A tyrosine on a short helical stretch marks the binding site on TsaE, a tRNA threonylcarbamoyladenosine biosynthesis protein from Alcaligenaceae. Beside it lies a hydrophobic patch edged with acidic and basic side chains. All structures and changes in binding described here come from calculation, not from experiment.

Target sequence: MSSPALALATYHQFLADENATHALAQRLAQAVQPLESSVHLYLEGDLGAGKTAFTRAFLRALGVTGRIKSPSYALLENYKVSNFNLYHLDFYRFNDPEEWVEAGFRDILEEKAVVLIEWPEKAGGLLPCPDLSLHLEYQGEGRDLTITAYSNKGQTWLNTLNQSI

Starting minibinder: SELERIVRLFKAAARRGDLAAAKQANRMFKKYVVRVMYGNTSDDPESNRARQLYHDIHNFFDDTIPRMEAAAAQ

Structure prediction before any mutation:
Amino acid sequence: MSSPALALATYHQFLADENATHALAQRLAQAVQPLESSVHLYLEGDLGAGKTAFTRAFLRALGVTGRIKSPSYALLENYKVSNFNLYHLDFYRFNDPEEWVEAGFRDILEEKAVVLIEWPEKAGGLLPCPDLSLHLEYQGEGRDLTITAYSNKGQTWLNTLNQSI
Amino acid sequence: SELERIVRLFKAAARRGDLAAAKQANRMFKKYVVRVMYGNTSDDPESNRARQLYHDIHNFFDDTIPRMEAAAAQ
């Protein structure tokens, strides 16, 4: 039986409003701290699904101060907290996977850093599996959140997130 | 500058209808932006002006390439 890479754990939560998205982002940021190892987090969902609100709150909770800028045109925004680098990437403007490969993002993915990628599907399946993948989907007036862990670190972080309930 | 050269290569490709060369210049542009942005945490006015320039070039390339594709398909 062939065994492709499989999810190790899932976490589901309905987010009734933006405050719920904010609270989730803060809890997840607490779960991944202290930043002693890399964190690779992919964000999926349509435009307006809440990815930007989540990202802003998550970076703030990790300690980012000052202006948080959209990487949609510069492709990459950088932050530093304590002695840990944070990279916020947005692939929305990538039209084929070769643009991602030629741009050189693999080096960033190999750093001991927090790497948050919006629109990871634009890489055409060439991105490695993350620690966590977040999917935000419209559900009535709110959002259905699914967090999927693909690594042992990701699973540990999801277990910590469940304990804070 | 390197960025000026990339934009010049793109414009020349567009003038002659060379879609492959225009797409290559676009890939060179994205590679350039990632290289310049890597490790850059600046939020001063000059850094933000550079971000605006990247925005304008992205829009120019993203507007032009589809027109070239449509023309090539006839």
């Amino acid at each position: 039986m062939s065994s492709p890479a499989l999810a190790l754990a899932t976490y589901h939560q309905f987010l009734a409003d933006e405050n719920a998205t904010h609270a989730l982002a803060q809890r997840l940021a607490q779960a991944v701290q202290p930043l002693e190892s890399s964190v690779h987090l992919y964000l999926e969902g349509d435009l307006g699904a809440g990815k930007t609100a989540f990202t802003r709150a998550f970076l703030r909770a990790l300690g980012v101060t000052g202006r948080i800028k959209s990487p949609s045109y510069a492709l990459l925004e950088n932050y530093k907290v304590s002695n840990f680098n944070l990279y916020h990437l947005d692939f929305y403007r990538f039209n084929d996977p070769e643009e991602w490969v030629e741009a050189g993002f693999r080096d960033i993915l190999e750093e001991k850093a927090v790497v948050l990628i919006e629109w990871p599907e634009k890489a055409g399946g060439l991105l490695p599996c993350p620690d966590l993948s977040l999917h935000l989907e419209y559900q009535g007036e709110g959002r259905d959140l699914t967090i999927t862990a693909y690594s042992n670190k990701g699973q540990t972080w999801l277990n910590t997130l469940n304990q804070s309930i | 500058s390197e960025l000026e050269r990339i934009v010049r290569l793109f414009k020349a490709a567009a003038r002659r209808g060379d879609l492959a060369a225009a797409k290559q210049a676009n890939r060179m542009f994205k590679k350039y932006v990632v290289r310049v942005m890597y490790g850059n945490t600046s939020d001063d006015p000059e850094s933000n002006r550079a971000r605006q320039l990247y925005h304008d070039i992205h829009n120019f390339f993203d507007d032009t390439i589809p027109r070239m594709e449509a023309a090539a398909a006839q």

The 74-residue binder meets the site around target Tyr73 with its second and third helices and the loop between them. Residues cited with numbers up to 62 are the binder's, and those with higher numbers are the target's. Each variant is compared with the parent sequence, the best design at that point.

K30P is predicted to destabilize the complex severely. Lys30, in helix 2, lies against target Leu75 and Phe94 and forms a salt bridge with Glu99. Proline removes the charge and probably distorts the helix, and the variant cannot be placed reliably on the target.

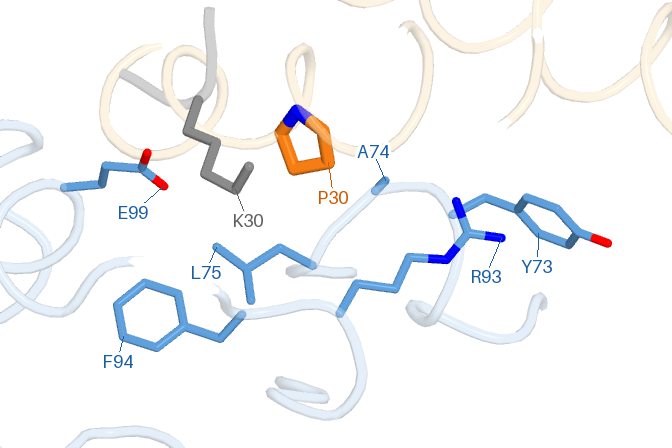
K30P near target Leu75, Phe94 and Glu99, with the old side chain in gray, the new one in orange and target residues in blue. Dashes in these pictures mark polar contacts in a single prediction; the text counts only contacts that most of the models share.

With V33L, predicted binding is much weaker. Val33 of helix 2 rests on target Ala74 and Leu75, whereas the leucine variant has no dependable bound model. The space may be too tight for a longer side chain.

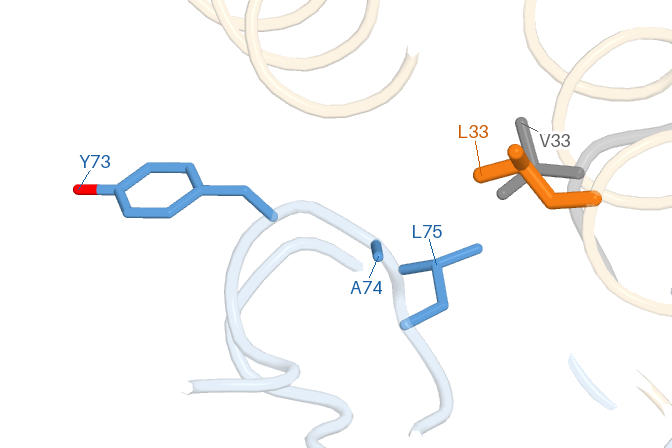
V33L beside target Tyr73, Ala74 and Leu75.

Y38K is expected to enhance affinity and becomes the parent sequence. Tyr38, late in helix 2, contacts target Leu76, Tyr87 and Ile108 and hydrogen-bonds to Glu111. Lysine gives up Leu76 but keeps Tyr87 and Ile108, and it forms a salt bridge with Glu111. A backbone hydrogen bond to Asn78 appears here as those from binder Met37, Gly39 and Asn40 disappear. A flexible chain with a positive tip plausibly suits this partly greasy, partly acidic spot.

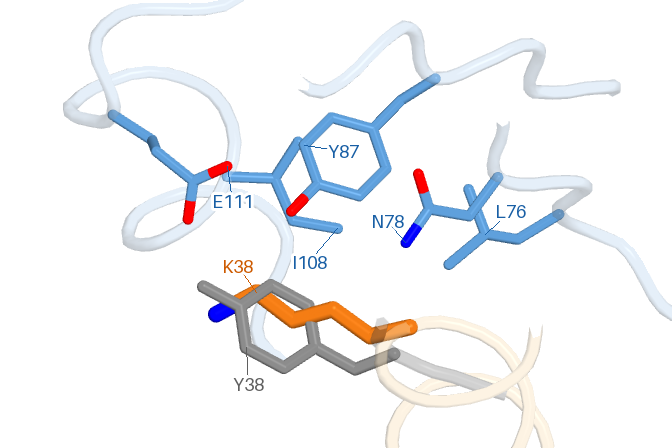
Y38K among target Leu76, Asn78, Tyr87, Ile108 and Glu111.

Computed binding goes down sharply with D43E. In this parent, the loop residue Asp43 makes a salt bridge with target Arg67. Glutamate keeps the charge, yet no credible complex emerges, which suggests that side-chain length matters.

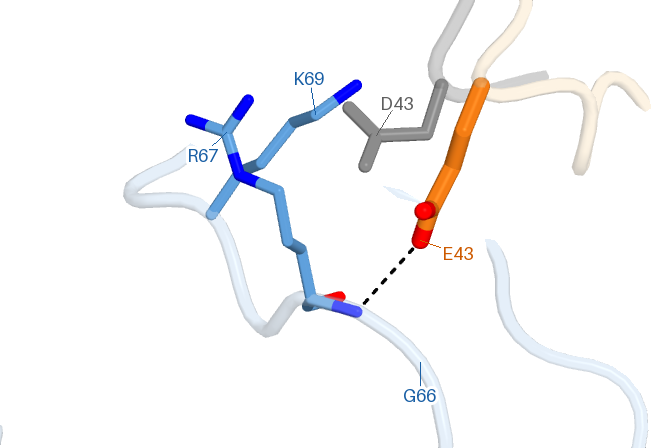
D43E near target Gly66, Arg67 and Lys69.

The K30Y variant is predicted to bind far more weakly, and its position on the target is uncertain. Lys30 here contacts target Leu75, Arg93 and Phe94 while pairing with Glu99. Tyrosine is compatible with a helix but is bulky and cannot supply that salt bridge.

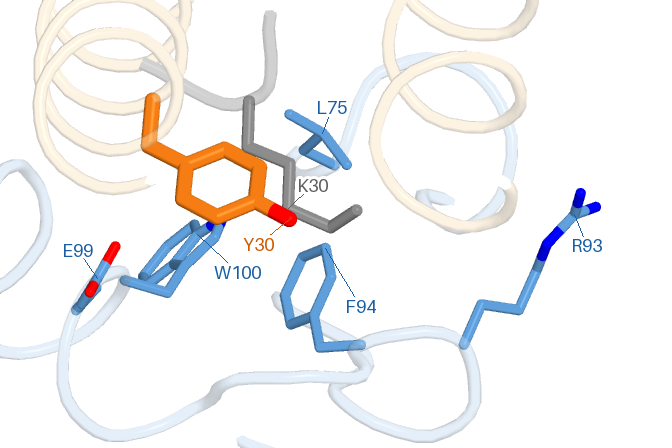
K30Y with target Leu75, Arg93, Phe94, Glu99 and Trp100.

R51K is expected to reduce affinity greatly. Arg51 of helix 3 forms a salt bridge with target Glu77 while lying against the like-charged Lys69. The lysine variant yields no trustworthy arrangement, so positive charge alone seems insufficient. Arginine's reach and broad guanidinium group may be needed.

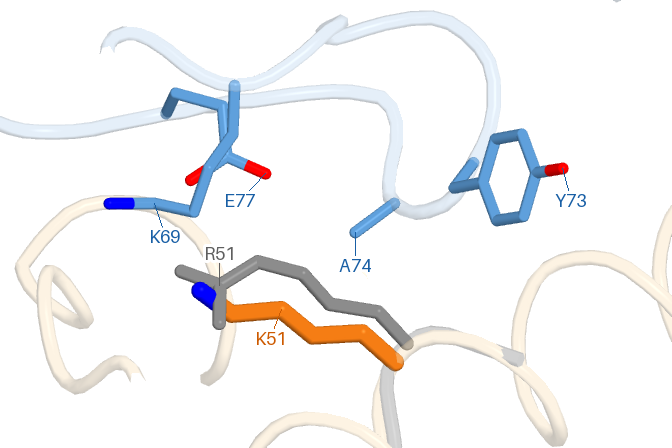
R51K, overlaid on the parent's pose, near target Lys69 and Glu77.

Predicted binding is also much weaker for K30V, which finds no well-defined placement. Valine is too short to copy the lysine's path along target Leu75 and Phe94, and it offers Glu99 no countercharge.

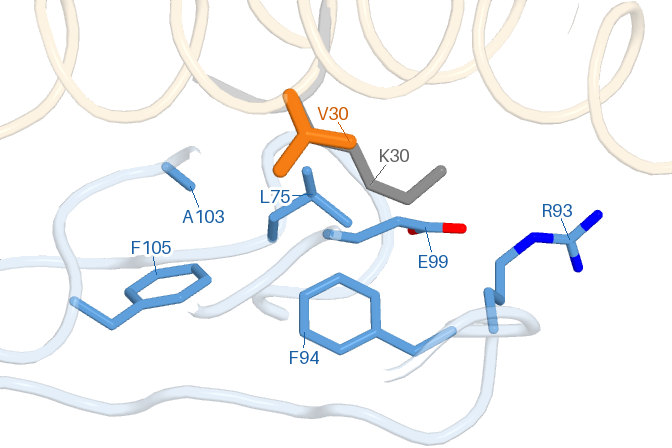
K30V facing target Leu75, Phe94 and Glu99.

G39V is predicted to stabilize the complex and is carried forward, giving Y38K/G39V. Gly39, at the end of helix 2, has no persistent target contact in the parent, and valine only grazes Asn78. Elsewhere, binder Asp43 pairs with Lys69 and His58 engages Tyr73, while Arg27 loses a salt bridge to Asp96 and Asn59 a hydrogen bond to Arg93. The benefit may be indirect, perhaps from a stiffer backbone leading into the loop.

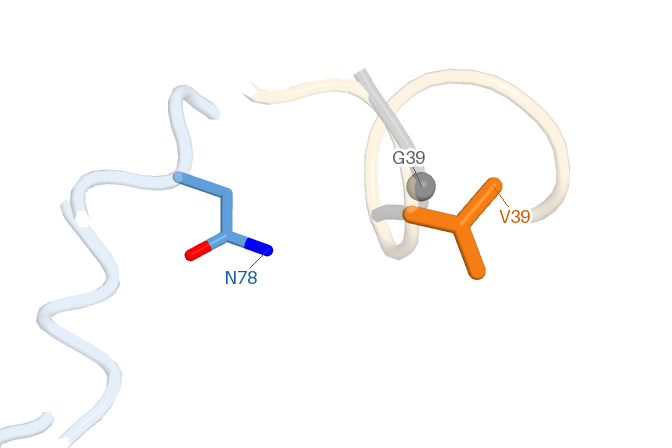
G39V next to target Asn78.

Computed binding goes down with Y54F. Tyr54 of helix 3 sits against target Ala74, whereas phenylalanine merely brushes Leu75. Binder Arg27 also loses its salt bridge with Glu102, although Lys30 gains one with Asp96. The missing hydroxyl had no evident target partner, so the contacts do not readily explain the result.

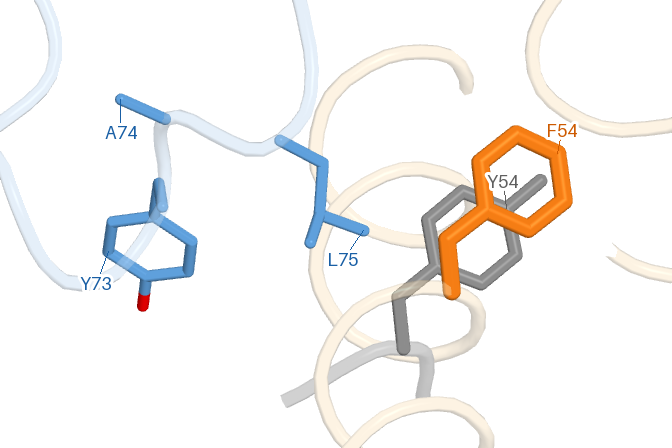
Y54F beside target Tyr73, Ala74 and Leu75.

H55Y is predicted to destabilize the complex substantially. His55, in helix 3, lies against target Tyr73. Tyrosine leaves that ring and hydrogen-bonds to Arg93, and binder Val34 loses touch with Leu75. The new bond apparently does not make up for the lost packing.

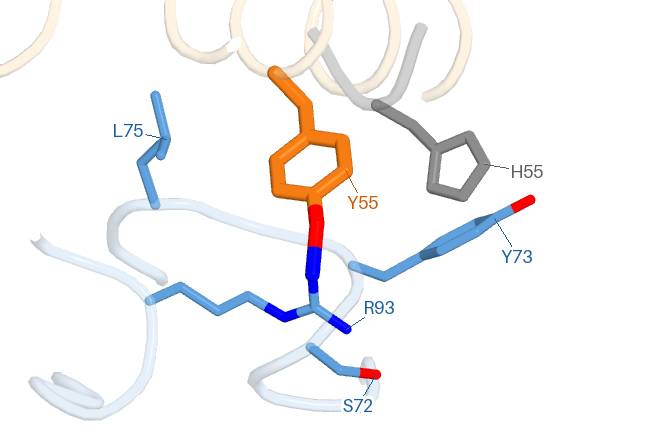
H55Y with target Tyr73, Leu75 and Arg93.

For T41I, predicted binding is far weaker, with no convincing bound structure. Thr41 in the loop touches target Asn78. Isoleucine replaces the hydroxyl with a larger nonpolar group, probably a poor match for this polar neighbor.

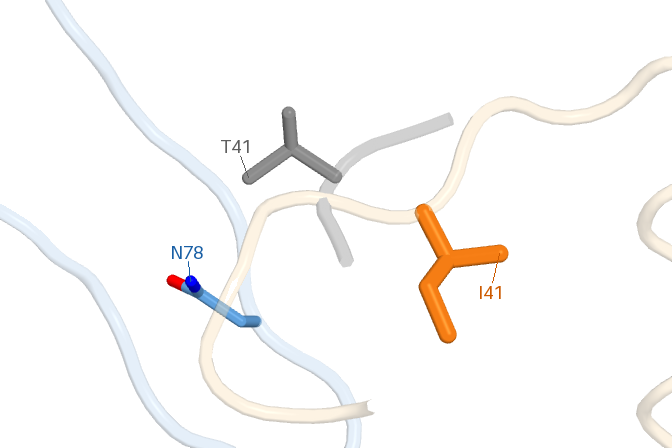
T41I next to target Asn78.

The reversion K38Y is expected to reduce affinity markedly. Lys38 now contacts target Ile108 and hydrogen-bonds to Asn78 through its backbone, while the tyrosine variant cannot be positioned with confidence. This agrees with the earlier preference for lysine, although the Glu111 salt bridge is absent from this parent and so may not be the whole reason.

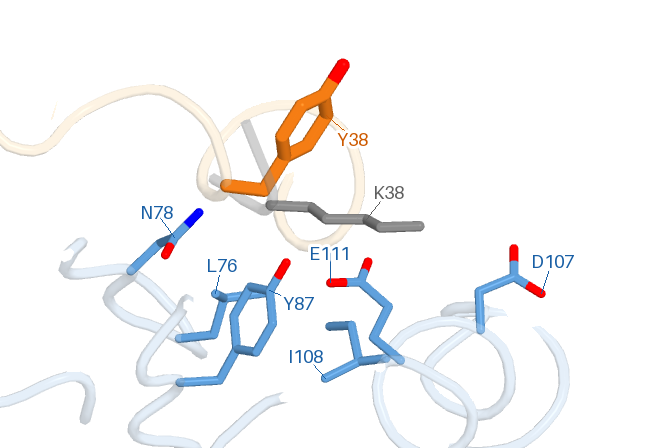
K38Y, overlaid on the parent's pose, near target Asn78, Tyr87, Ile108 and Glu111.

The K30L variant is predicted to bind much more weakly. Leucine still touches target Glu99 but loses the salt bridge and the contacts with Leu75 and Phe94. Binder Val33 also leaves Ala74. Every replacement tried at position 30 is uncharged and fares badly, implying a need for both lysine's long chain and its positive tip.

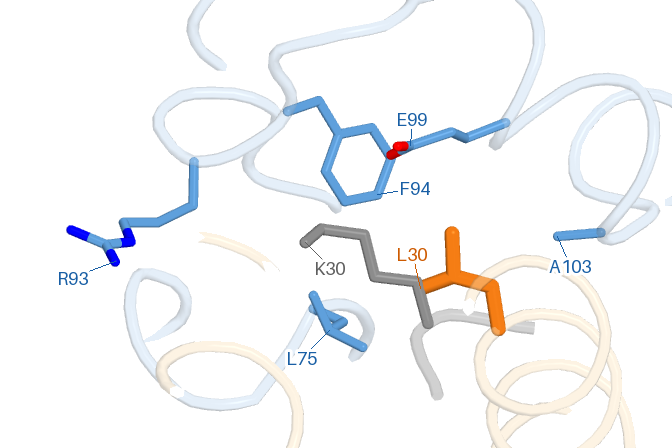
K30L near target Leu75, Phe94 and Glu99.

Computed binding goes down steeply with D62Q. Asp62 of helix 3 forms a salt bridge with target Arg93, whereas glutamine hydrogen-bonds to that residue's backbone. Binder Arg27 loses Glu98 and Glu99, and Val34 loses Leu75. A neutral amide seems a poor substitute for the charge pair.

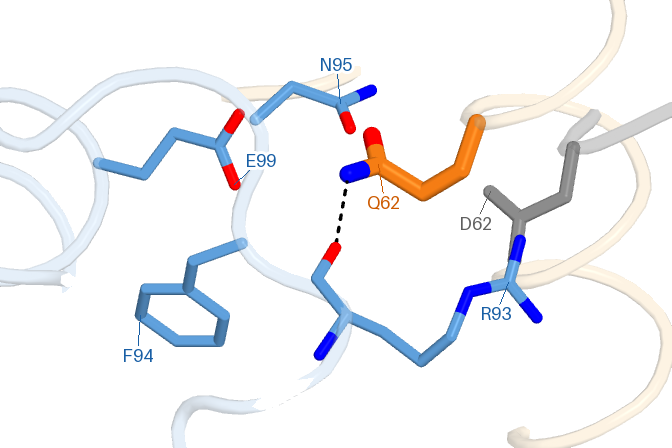
D62Q with target Arg93, Phe94 and Asn95.

D43E, now made in the Y38K/G39V parent, is predicted to destabilize the complex strongly. Here Asp43 lies against target Arg67 and pairs with Lys69. Glutamate instead touches Gly66 and hydrogen-bonds to the Arg67 backbone, without a salt bridge. The extra methylene probably misplaces the carboxylate, consistent with the result in the earlier parent.

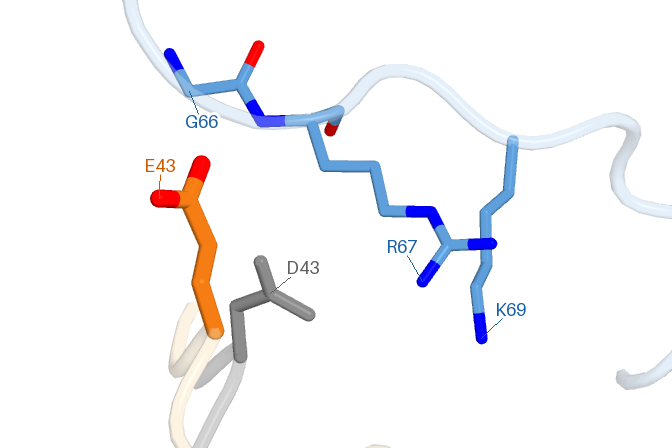
D43E in the later parent, near target Gly66, Arg67 and Lys69.

R51E is expected to reduce affinity by a wide margin. Glutamate gains a salt bridge with target Lys69, but it replaces arginine's attraction to Glu77 with a like-charge approach. Binder Arg27 and Lys31 also lose contact with Glu102. Taken with R51K, this suggests that the position depends on arginine's particular pairing with Glu77.

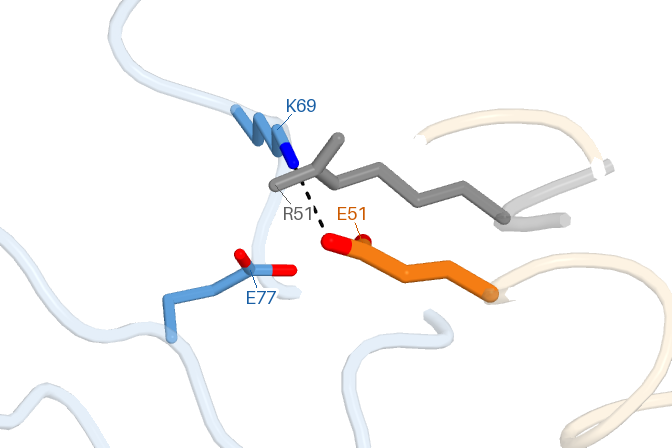
R51E with target Lys69 and Glu77.

Predicted binding is weaker with H55L. Where histidine rests on target Tyr73, leucine only skims Tyr73 and Leu75, and binder Arg27 loses contact with Glu98, Glu99 and Glu102. Both substitutions at position 55 loosen the Tyr73 contact, so a compact ring probably fits best.

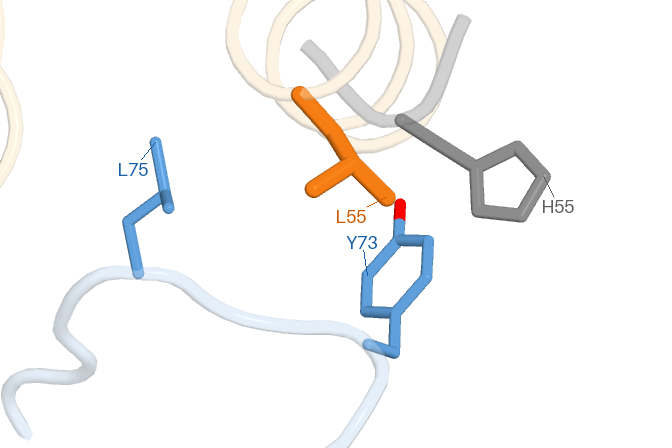
H55L beside target Tyr73 and Leu75.

The H58L variant is predicted to bind more tightly and is retained. His58 of helix 3 contacts target Tyr73, Leu75 and Arg93 and hydrogen-bonds to the Tyr73 backbone. Leucine gives up Tyr73 but stays against Leu75 and Arg93. Binder Lys31 trades Glu102 for Ala103, Val34 gains Gly104 and Thr41 gains Tyr79. A nonpolar side chain plausibly suits Leu75 and the aliphatic stem of Arg93 well enough to outweigh the lost hydrogen bond.

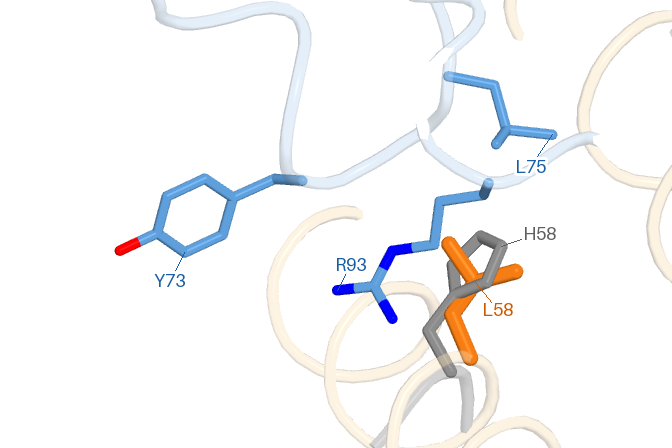
H58L with target Tyr73, Leu75 and Arg93.

The best design overall is Y38K/G39V/H58L. Its interface is confidently modelled, and its predicted binding is much stronger than that of the starting design.

Final sequence: SELERIVRLFKAAARRGDLAAAKQANRMFKKYVVRVMKVNTSDDPESNRARQLYHDILNFFDDTIPRMEAAAAQ

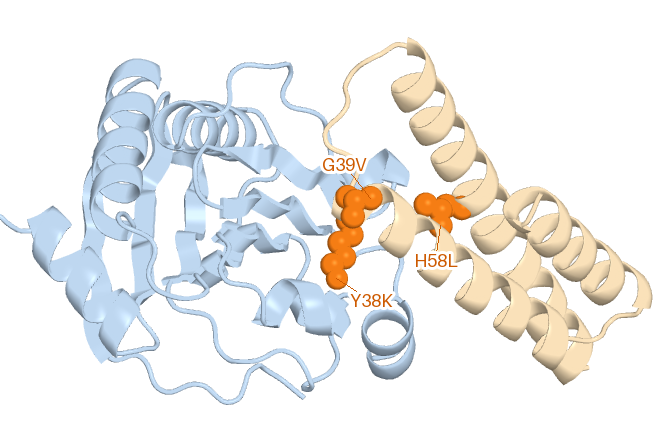
The final complex, with the target in pale blue, the binder in pale orange and the side chains changed by Y38K/G39V/H58L as orange spheres.

Against this target, the predictions favor a close-fitting hydrophobic center. Binder Val33, Val34, Met37 and Leu58 cover the patch around target Ala74, Leu75 and Leu76, with Tyr54 against Ala74 and His55 against Tyr73. Leucine is preferred to histidine at position 58, but valine to leucine at 33. Positions 34 and 37 were not varied.

Around that center, the predictions favor specific charged side chains: Lys30 for target Glu99, Arg51 for Glu77, Asp62 for Arg93, and the short Asp43 for Arg67 or Lys69. Near target Asn78, they favor lysine at binder position 38, valine at 39 and threonine at 41. The changes to avoid are removing the charge at 30 or 62, reversing it at 51, adding nonpolar bulk at 33 or 41, and replacing Tyr54 or His55. Even the charge-preserving substitutions D43E and R51K are strongly disfavored, suggesting that length and shape matter here as well as charge.